# Designing an antibody against NapD

The target is the chaperone NapD from Marinobacter: MPEQCHIASLLVHVRPDASQGLMDYLAAHRDIEVHAASPEGKLVLVVERSRPDGITDALEQLAGQPGVVNCVLIYHESMTAMEGDQVLTGSAGAPAA

The starting antibody Fv, numbered sequentially along each chain: VH: EVQLVESGGGLVQPGGSLRLSCAASGFTSSYSVYHWVRQAPGKGLEWVASIKTYNGNTYYADSVKGRFTISADTSKNTAYLQMNSLRAEDTAVYYCARRPLSLDPELQQPYWGQGTLVTVSS VL: DIQMTQSPSSLSASVGDRVTITCRASQSIIFRLAWYQQKPGKAPKLLIYSASTLASGVPSRFSGSRSGTDFTLTISSLQPEDFATYYCQQDRRGRLTFGQGTKVEIK

This is the structural model for those sequences.
């Protein structure tokens, strides 16, 4: 079967006093990029996985981390890596580089 | 007023070493991603290395891996590029770029320094 | 690494012309593409990020688009200050690759 690529942007709200602990946890997860962070504990994360359950797994793992108040998917795109890009026109909300 | 100032460039013999600095000032956030990007005379832009200051993760172009080391000191708002085993093909202007980790899209854009020249010649 | 093939390598144009520059990625980069402008002796300036989003302070005559692994920078009506070299840049998975550059010159 062709390998798939799933990319998602997540909005995570963590209590400010737990924010550094979450970032330390994410250091070991190089497939999760911290794209933006605020002093109030809002993080925008970008996750790339080969299977759709990998995005769900990431959401569950993040929701279970100390101090996480909320973790939501804000953008998801999938494609077949071997067959090229099948992005729908009007996909939106991608984080800046 | 945001500034990035590169320093440490100069003339060095093949096999020599240099350390470049990128001093950042005027930023409100300590979290960022630093990039080193070089440009050989008359040539295009080439990415060299990156560091994410929030977790210390580093990334290197294959052409410099094992010879160059990127680092950052967040207390000084400064990134460094240690360049060892220099070769003539490393001759370039070295630019530092810094992208703040801000939720505000206007503040997320990368800032660039003016570059510092490294010349590797016998 | 992902290769970025940029074309043309140079072009000559007059003020007021519509200019189109393309980049092709060697594999999917999704939307992770930026366009930069560089003038001689100056640092690169970001024009477009995420394939089609205009950077702050960039004139609306600049636009970007994506079709699969093909990306296009368009200048709708070239101005005197637009004579420069343009680069595309991908950043998927923390690694950056630039296209070879396109020099836009006065005809």
């Amino acid at each position: 079967m062709p390998e798939q690529c799933h990319i998602a942007s997540l909005l995570v709200h963590v209590r400010p006093d737990a924010s550094q602990g979450l970032m330390d946890y994410l250091a070991a997860h190089r497939d999760i990029e911290v794209h933006a962070a605020s002093p109030e504990g809002k993080l925008v994360l970008v996750v790339e996985r080969s299977r759709p359950d990998g995005i769900t797994d990431a959401l569950e793992q993040l929701a279970g981390q100390p101090g996480v108040v909320n973790c939501v998917l804000i953008y998801h795109e999938s494609m077949t890596a071997m067959e090229g890009d099948q992005v729908l026109t009007g996909s939106a909300g991608a984080p800046a580089a | 007023e945001v500034q990035l100032v590169e320093s440490g460039g100069g003339l060095v013999q093949p096999g020599g070493s240099l350390r470049l600095s990128c001093a950042a000032s005027g930023f409100t956030s300590s979290y960022s991603v630093y990039h080193w990007v070089r440009q050989a005379p008359g040539k295009g832009l080439e990415w060299v290395a990156s560091i994410k200051t929030y977790n210390g993760n580093t990334y290197y172009a294959d052409s410099v891996k094992g010879r160059f080391t990127i680092s950052a000191d967040t207390s000084k708002n400064t990134a460094y590029l240690q360049m060892n085993s220099l070769r003539a093909e490393d001759t370039a202007v070295y630019y530092c770029a810094r992208r703040p980790l801000s939720l505000d899209p206007e503040l997320q854009q990368p800032y660039w320094g003016q570059g510092t020249l490294v010349t590797v010649s016998s | 690494d992902i290769q970025m093939t940029q074309s043309p390598s140079s072009l000559s144009a007059s003020v007021g012309d519509r200019v189109t520059i393309t980049c092709r990625a060697s594999q999917s980069i999704i939307f992770r593409l930026a366009w930069y402008q560089q003038k001689p002796g100056k640092a690169p300036k970001l024009l477009i990020y995420s394939a089609s989003t205009l950077a702050s302070g960039v004139p609306s005559r600049f636009s970007g688009s994506r079709s699969g692994t093909d990306f296009t920078l368009t200048i709708s009506s070239l101005q005197p200050e637009d004579f420069a070299t343009y680069y595309c840049q991908q950043d998927r998975r923390g690694r950056l690759t630039f296209g070879q550059g396109t020099k836009v010159e006065i005809k």

Every structure and binding effect we discuss is computed rather than measured.

## Around NapD's Met23 and Ala37

We begin with tryptophan in place of heavy-chain Tyr31 and phenylalanine in place of light-chain Ile29. This variant is predicted to bind better. The tryptophan gives up a hydrogen bond to NapD's Gln20 but keeps Met23 and reaches Ala37. Where isoleucine had no steady partner, phenylalanine meets NapD's Ile7 and Met79. The pose shifts, and added nonpolar burial plausibly explains the gain. This becomes the template, the best design so far, on which we build.

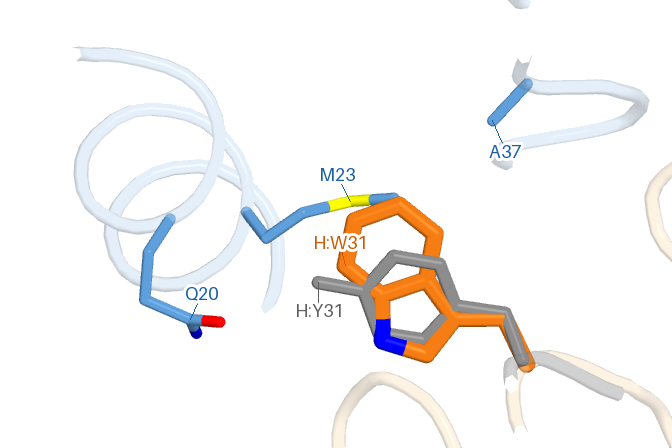
Tryptophan in place of heavy-chain Tyr31, with the old side chain gray, the new one orange, and NapD's Gln20, Met23 and Ala37 blue. Throughout, dashed lines are the polar contacts of just the one model drawn; the description keeps to bonds found in a majority of the models.

Next come lysine in place of heavy-chain Arg99 and alanine in place of heavy-chain Leu101. The pair is predicted to destabilize the complex. Lysine drops arginine's hydrogen bond to the backbone of NapD's His35, while alanine loses the packing against Ala36 and a backbone bond to Ala37. Shorter side chains seem to hold this strand poorly.

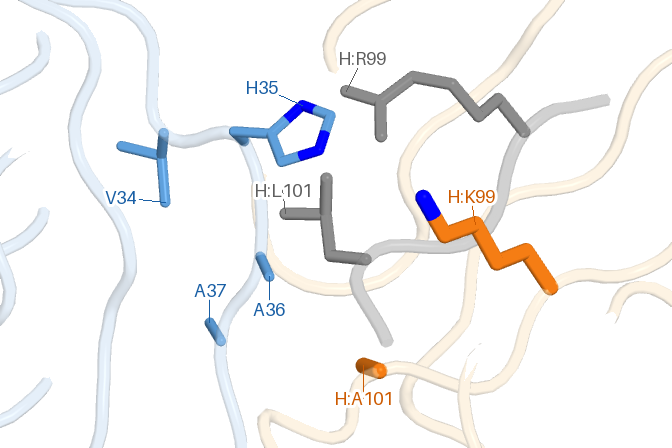
Heavy-chain Lys99 and Ala101 replacements beside NapD's Val34 through Ala37.

What about tyrosine in place of heavy-chain Leu101 and isoleucine in place of heavy-chain Leu103? Predicted binding is far worse. Tyrosine lies against NapD's His35 and Ala36 but lacks the backbone bond to Ala37. Isoleucine touches Lys42 and Val44, leaving Ala36 through Ser38. Again, a looser hold on the strand may be responsible.

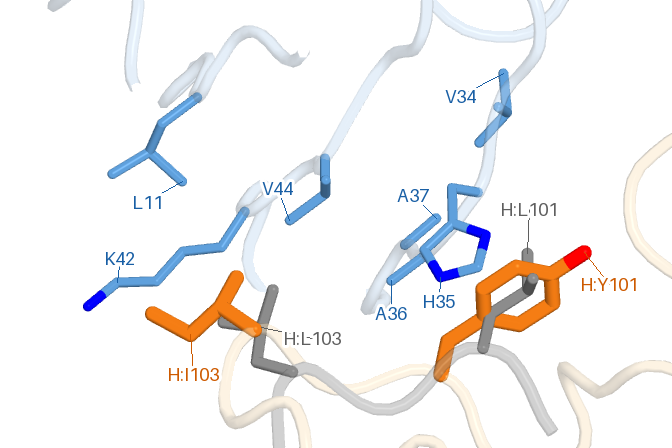
Heavy-chain Tyr101 and Ile103 replacements near NapD's His35, Ala36, Lys42 and Val44.

Now take glutamate in place of heavy-chain Leu103, threonine in place of heavy-chain Gln108 and tryptophan in place of light-chain Arg32. The variant is predicted to bind far worse, and no reliable pose emerges. The glutamine and arginine both hydrogen-bonded to NapD's His35, and the leucine covered Ala36 and Ala37, where burying a charge would probably be costly.

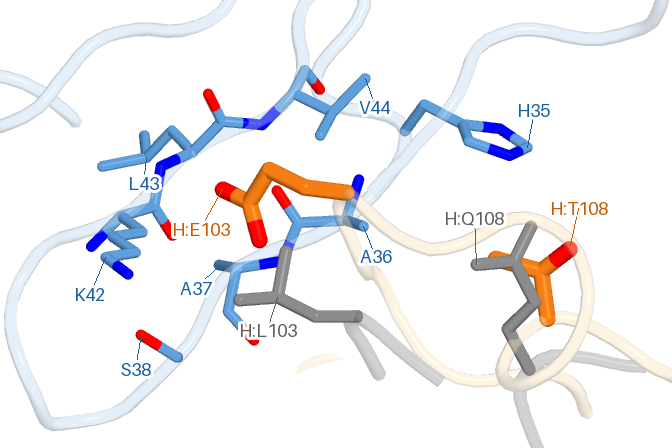
Heavy-chain Glu103 and Thr108 replacements, laid onto the template's pose near NapD's His35, Ala36 and Lys42.

## NapD's Val34 and the Ile7–Met79 patch

We try arginine in place of heavy-chain Tyr54, tyrosine in place of heavy-chain Arg99 and tyrosine in place of light-chain Phe29. Together they are predicted to destabilize the complex severely. The original heavy-chain residues bonded to NapD's backbone at Val34 and His35, and the phenylalanine covered Ile7 and Met79. The new pose is too uncertain to tell us what survives.

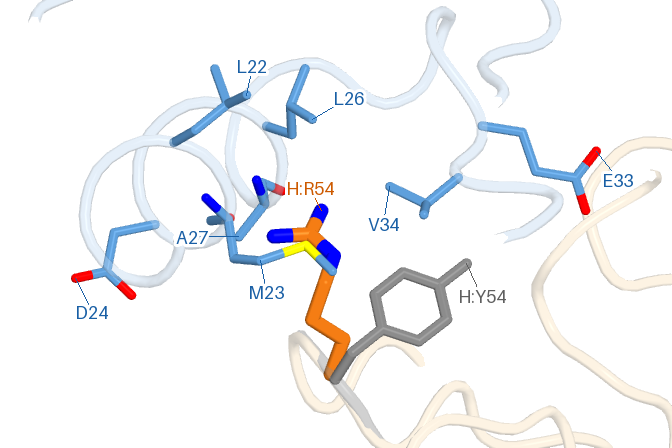
The heavy-chain Arg54 replacement, laid onto the template's pose near NapD's Met23 and Val34.

With serine in place of heavy-chain Gln108, tryptophan in place of light-chain Phe29 and isoleucine in place of light-chain Phe31, predicted binding is about the same. Serine lets go of NapD's His35, and the backbone bond to Ala37 disappears. Meanwhile tryptophan adds Cys5, and isoleucine finds Ile7 and Val46. Gains and losses may cancel, and we keep the template.

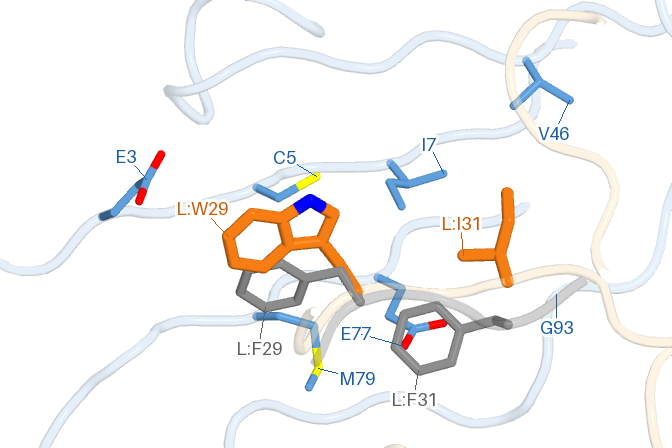
Light-chain Trp29 and Ile31 replacements near NapD's Cys5, Ile7, Val46 and Met79.

Consider phenylalanine in place of heavy-chain Asn55, methionine in place of heavy-chain Arg99 and tyrosine in place of light-chain Phe29. This combination is predicted to bind much worse and cannot be placed with confidence. The asparagine had rested on NapD's Ala27. Methionine cannot supply arginine's hydrogen bond to His35, and tyrosine brings a hydroxyl toward a nonpolar patch, but these are only possible causes.

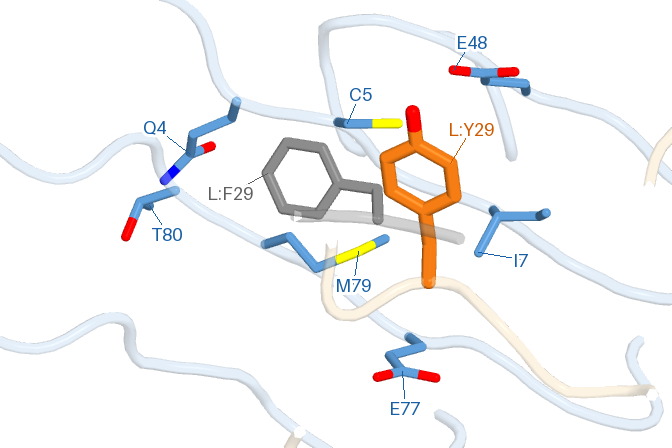
The light-chain Tyr29 replacement near NapD's Cys5, Ile7 and Met79.

## NapD's strands from Glu33 to Val44

Our next variant has proline in place of heavy-chain Tyr54, arginine in place of heavy-chain Ser102 and lysine in place of light-chain Arg32. It is predicted to bind worse. Proline keeps NapD's Met23 but loses Val34, and arginine, like serine, only grazes Ala36 and Ala37. Lysine trades a hydrogen bond to His35 for a salt bridge with Glu33. With the Ala37 backbone bond also gone, the losses apparently dominate.

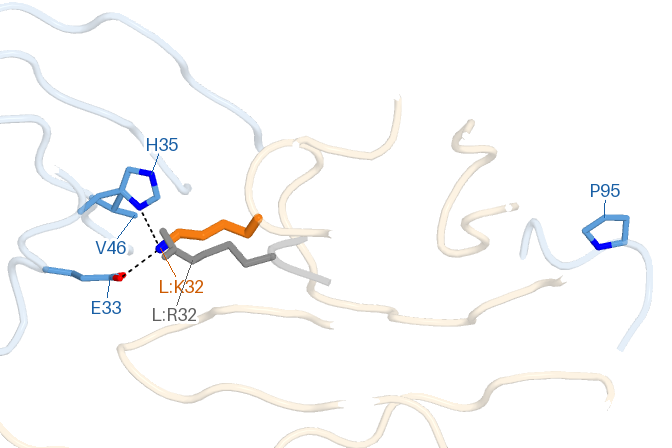
The light-chain Lys32 replacement beside NapD's Glu33 and His35.

Then we put serine in place of heavy-chain Asn57 and tryptophan in place of heavy-chain Leu103. These are predicted to stabilize the complex. Serine, like asparagine, hardly meets the target. Tryptophan keeps leucine's partners, adds NapD's Leu11, Leu43 and Val44, and makes a backbone bond with Ala37. That broader hydrophobic contact is a plausible explanation, though neither replacement is tested alone. Both enter the template.

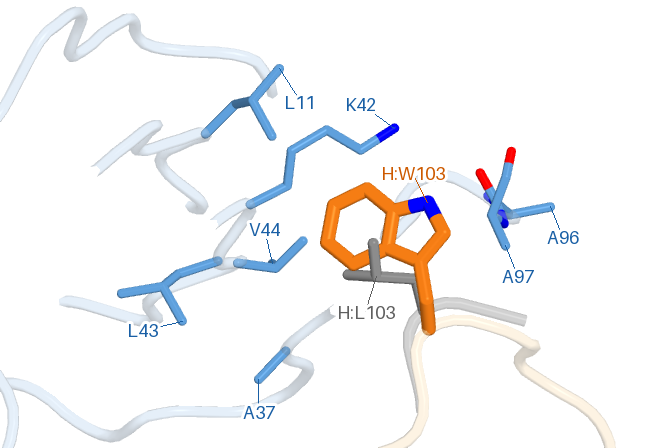
The heavy-chain Trp103 replacement among NapD's Leu11, Ala37, Leu43 and Val44.

## The helix at NapD's Met23

Here we have glycine in place of heavy-chain Trp31 and lysine in place of light-chain Arg92. The prediction is for far worse binding. In this template the tryptophan spans NapD's Ser19, Gln20, Met23 and Ala37, and glycine holds none of them. Lysine preserves the salt bridge to NapD's Glu48 but loses arginine's packing. Lost surface at either site could matter.

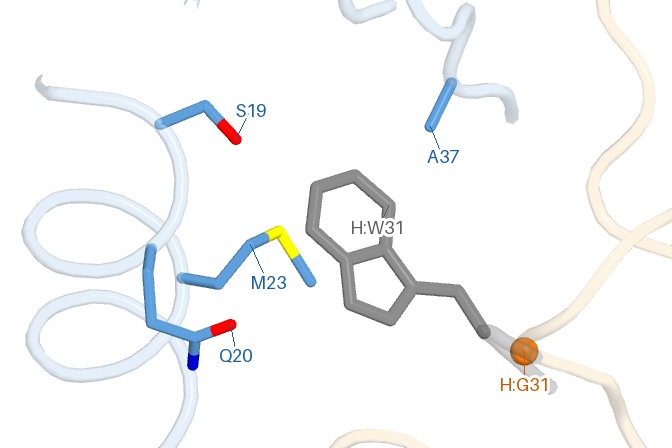
The heavy-chain Gly31 replacement near NapD's Ser19, Gln20, Met23 and Ala37.

Tyrosine in place of heavy-chain Trp31, together with tyrosine in place of light-chain Arg32, is predicted to destabilize the complex greatly. The heavy-chain tyrosine retains only NapD's Met23. The light-chain tyrosine still bonds to His35 but, being neutral, forfeits the salt bridge to Glu33. We cannot separate the two effects here.

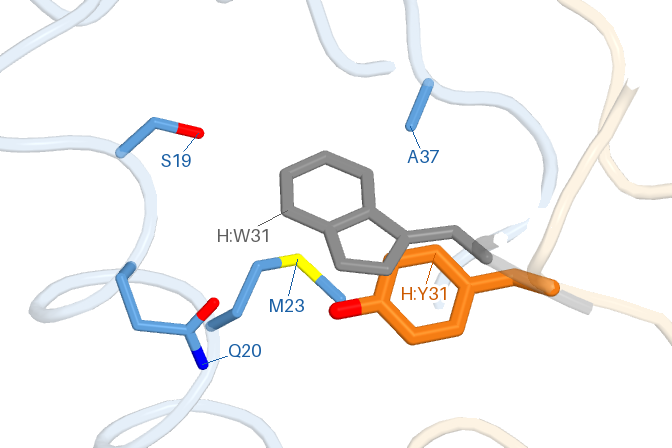
The heavy-chain Tyr31 replacement near NapD's Ser19, Gln20, Met23 and Ala37.

## Between NapD's Val34 and Leu43

Suppose we use aspartate in place of heavy-chain Trp103 and threonine in place of light-chain Phe31. The variant is predicted to bind far worse, with no dependable pose. Small polar groups probably cannot stand in for both rings, one spread across NapD's strands and the other against Val46 and Ala94.

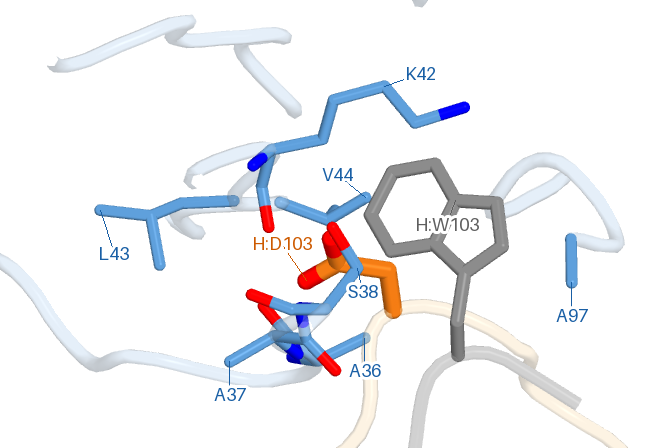
The heavy-chain Asp103 replacement, laid onto the template's pose near NapD's Ala36, Lys42 and Leu43.

Now three heavy-chain replacements arrive together: asparagine in place of Lys52, asparagine in place of Ser57 and isoleucine in place of Trp103. They are predicted to stabilize the complex. Heavy-chain Asn52 exchanges a salt bridge with NapD's Glu33 for a hydrogen bond to the Val34 backbone, and heavy-chain Asn57 bonds to NapD's Arg30, which serine only brushed. Isoleucine covers less than tryptophan, keeping NapD's Ala36, Ala37, Lys42 and Leu43, but heavy-chain Tyr54 now reaches Ala37 and Leu43 too. Recall that this isoleucine appeared in a much poorer variant, so its surroundings probably matter. All three join the template.

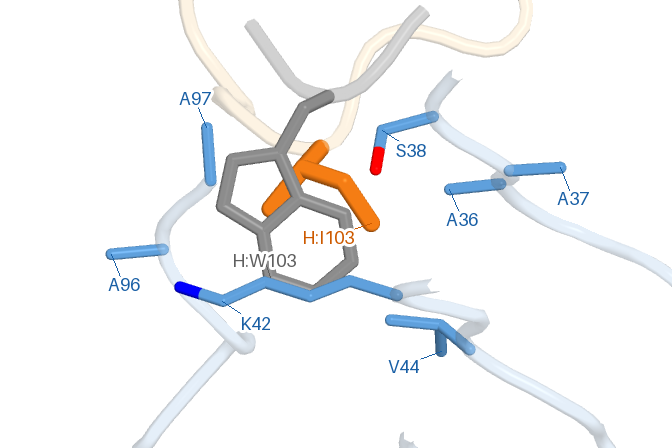
The heavy-chain Ile103 replacement near NapD's Ala36, Ala37 and Lys42.

With tyrosine in place of heavy-chain Trp31 and serine in place of heavy-chain Asn55, predicted binding is essentially unchanged. Tyrosine keeps NapD's Met23 and Ala37 while losing Ser38 and Pro39, and serine touches Leu26 instead of Ala27. Neighboring binder residues also gain Leu26, perhaps compensating. Either ring seems acceptable in this setting, and the template stays.

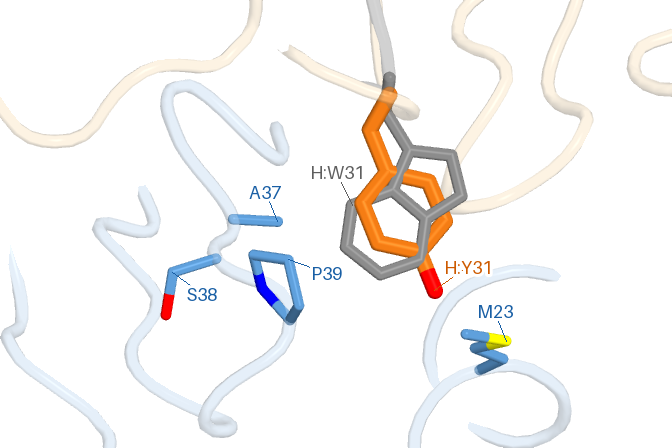
The heavy-chain Tyr31 replacement near NapD's Met23, Ala37, Ser38 and Pro39.

Take glycine in place of heavy-chain Asn52 and methionine in place of heavy-chain Tyr54. This pair is predicted to bind much worse. Glycine loses the bond to NapD's Val34 backbone, while methionine keeps Met23 and Val34 but misses Ala37 and Leu43. The pose shifts, perhaps because two adjacent supports weaken at once.

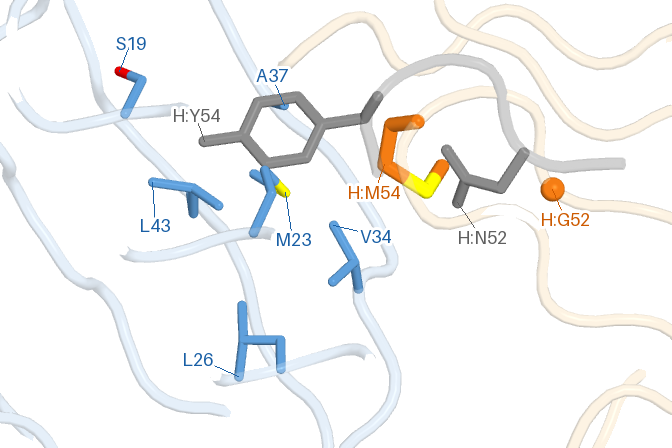
Heavy-chain Gly52 and Met54 replacements near NapD's Met23, Val34, Ala37 and Leu43.

We turn to tryptophan in place of heavy-chain Asn52 and glutamine in place of heavy-chain Ile103, which are predicted to destabilize the complex sharply. Tryptophan leans on NapD's Glu33 without bonding to Val34. Glutamine bonds to the Lys42 backbone but abandons Ala36, Ala37 and Leu43. The new contacts apparently cannot repay those losses.

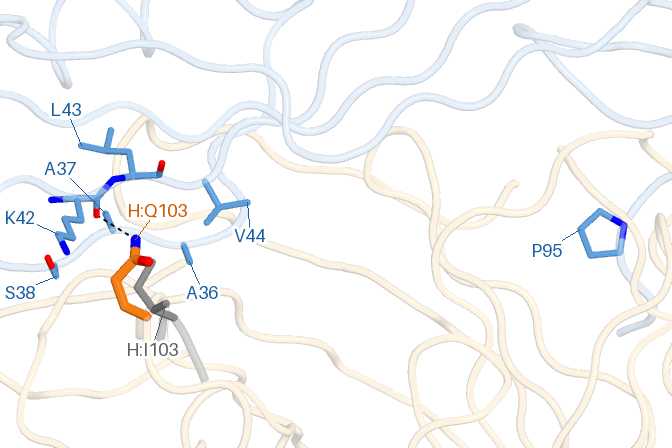
The heavy-chain Gln103 replacement near NapD's Ala36, Ser38, Lys42 and Leu43.

## The whole interface

The best design carries heavy-chain Trp31, Asn52 and Ile103 and light-chain Phe29, with heavy-chain Asn57 restored. It is predicted to bind far better than the start, and its interface is modelled with confidence.

Its sequence: VH: EVQLVESGGGLVQPGGSLRLSCAASGFTSSWSVYHWVRQAPGKGLEWVASINTYNGNTYYADSVKGRFTISADTSKNTAYLQMNSLRAEDTAVYYCARRPLSIDPELQQPYWGQGTLVTVSS VL: DIQMTQSPSSLSASVGDRVTITCRASQSFIFRLAWYQQKPGKAPKLLIYSASTLASGVPSRFSGSRSGTDFTLTISSLQPEDFATYYCQQDRRGRLTFGQGTKVEIK

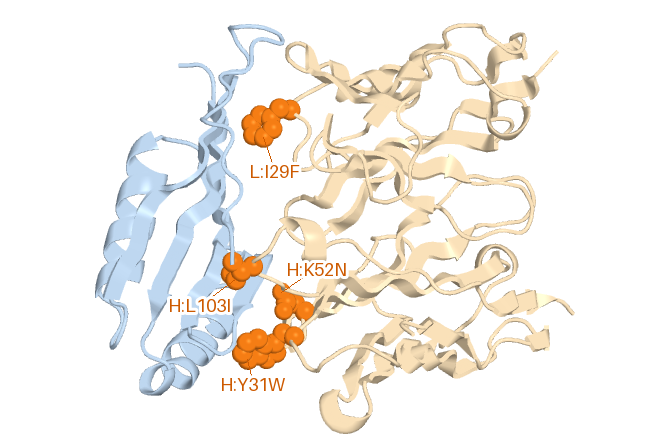
The final complex, with NapD pale blue, the antibody pale orange and side chains that differ from the start as orange spheres.

So what does NapD want? Because replacements always came in groups, our answer is an inference. The predictions favor aromatic rings at heavy-chain 31 and 54, against NapD's Met23 and Ala37, and a nonpolar ring at light-chain 29, against NapD's Ile7 and Met79. Along the strands, they favor leucine at heavy-chain 101 and a hydrophobic residue suited to its neighbors at heavy-chain 103.

They also favor hydrogen bonds from heavy-chain Asn52 and Arg99 to NapD's backbone at Val34 and His35, and retaining the light-chain arginines that face NapD's Glu33, Glu48 and Glu77. They argue against acidic or polar side chains at heavy-chain 103, against removing the rings at heavy-chain 31 and 54, and against giving up heavy-chain Arg99.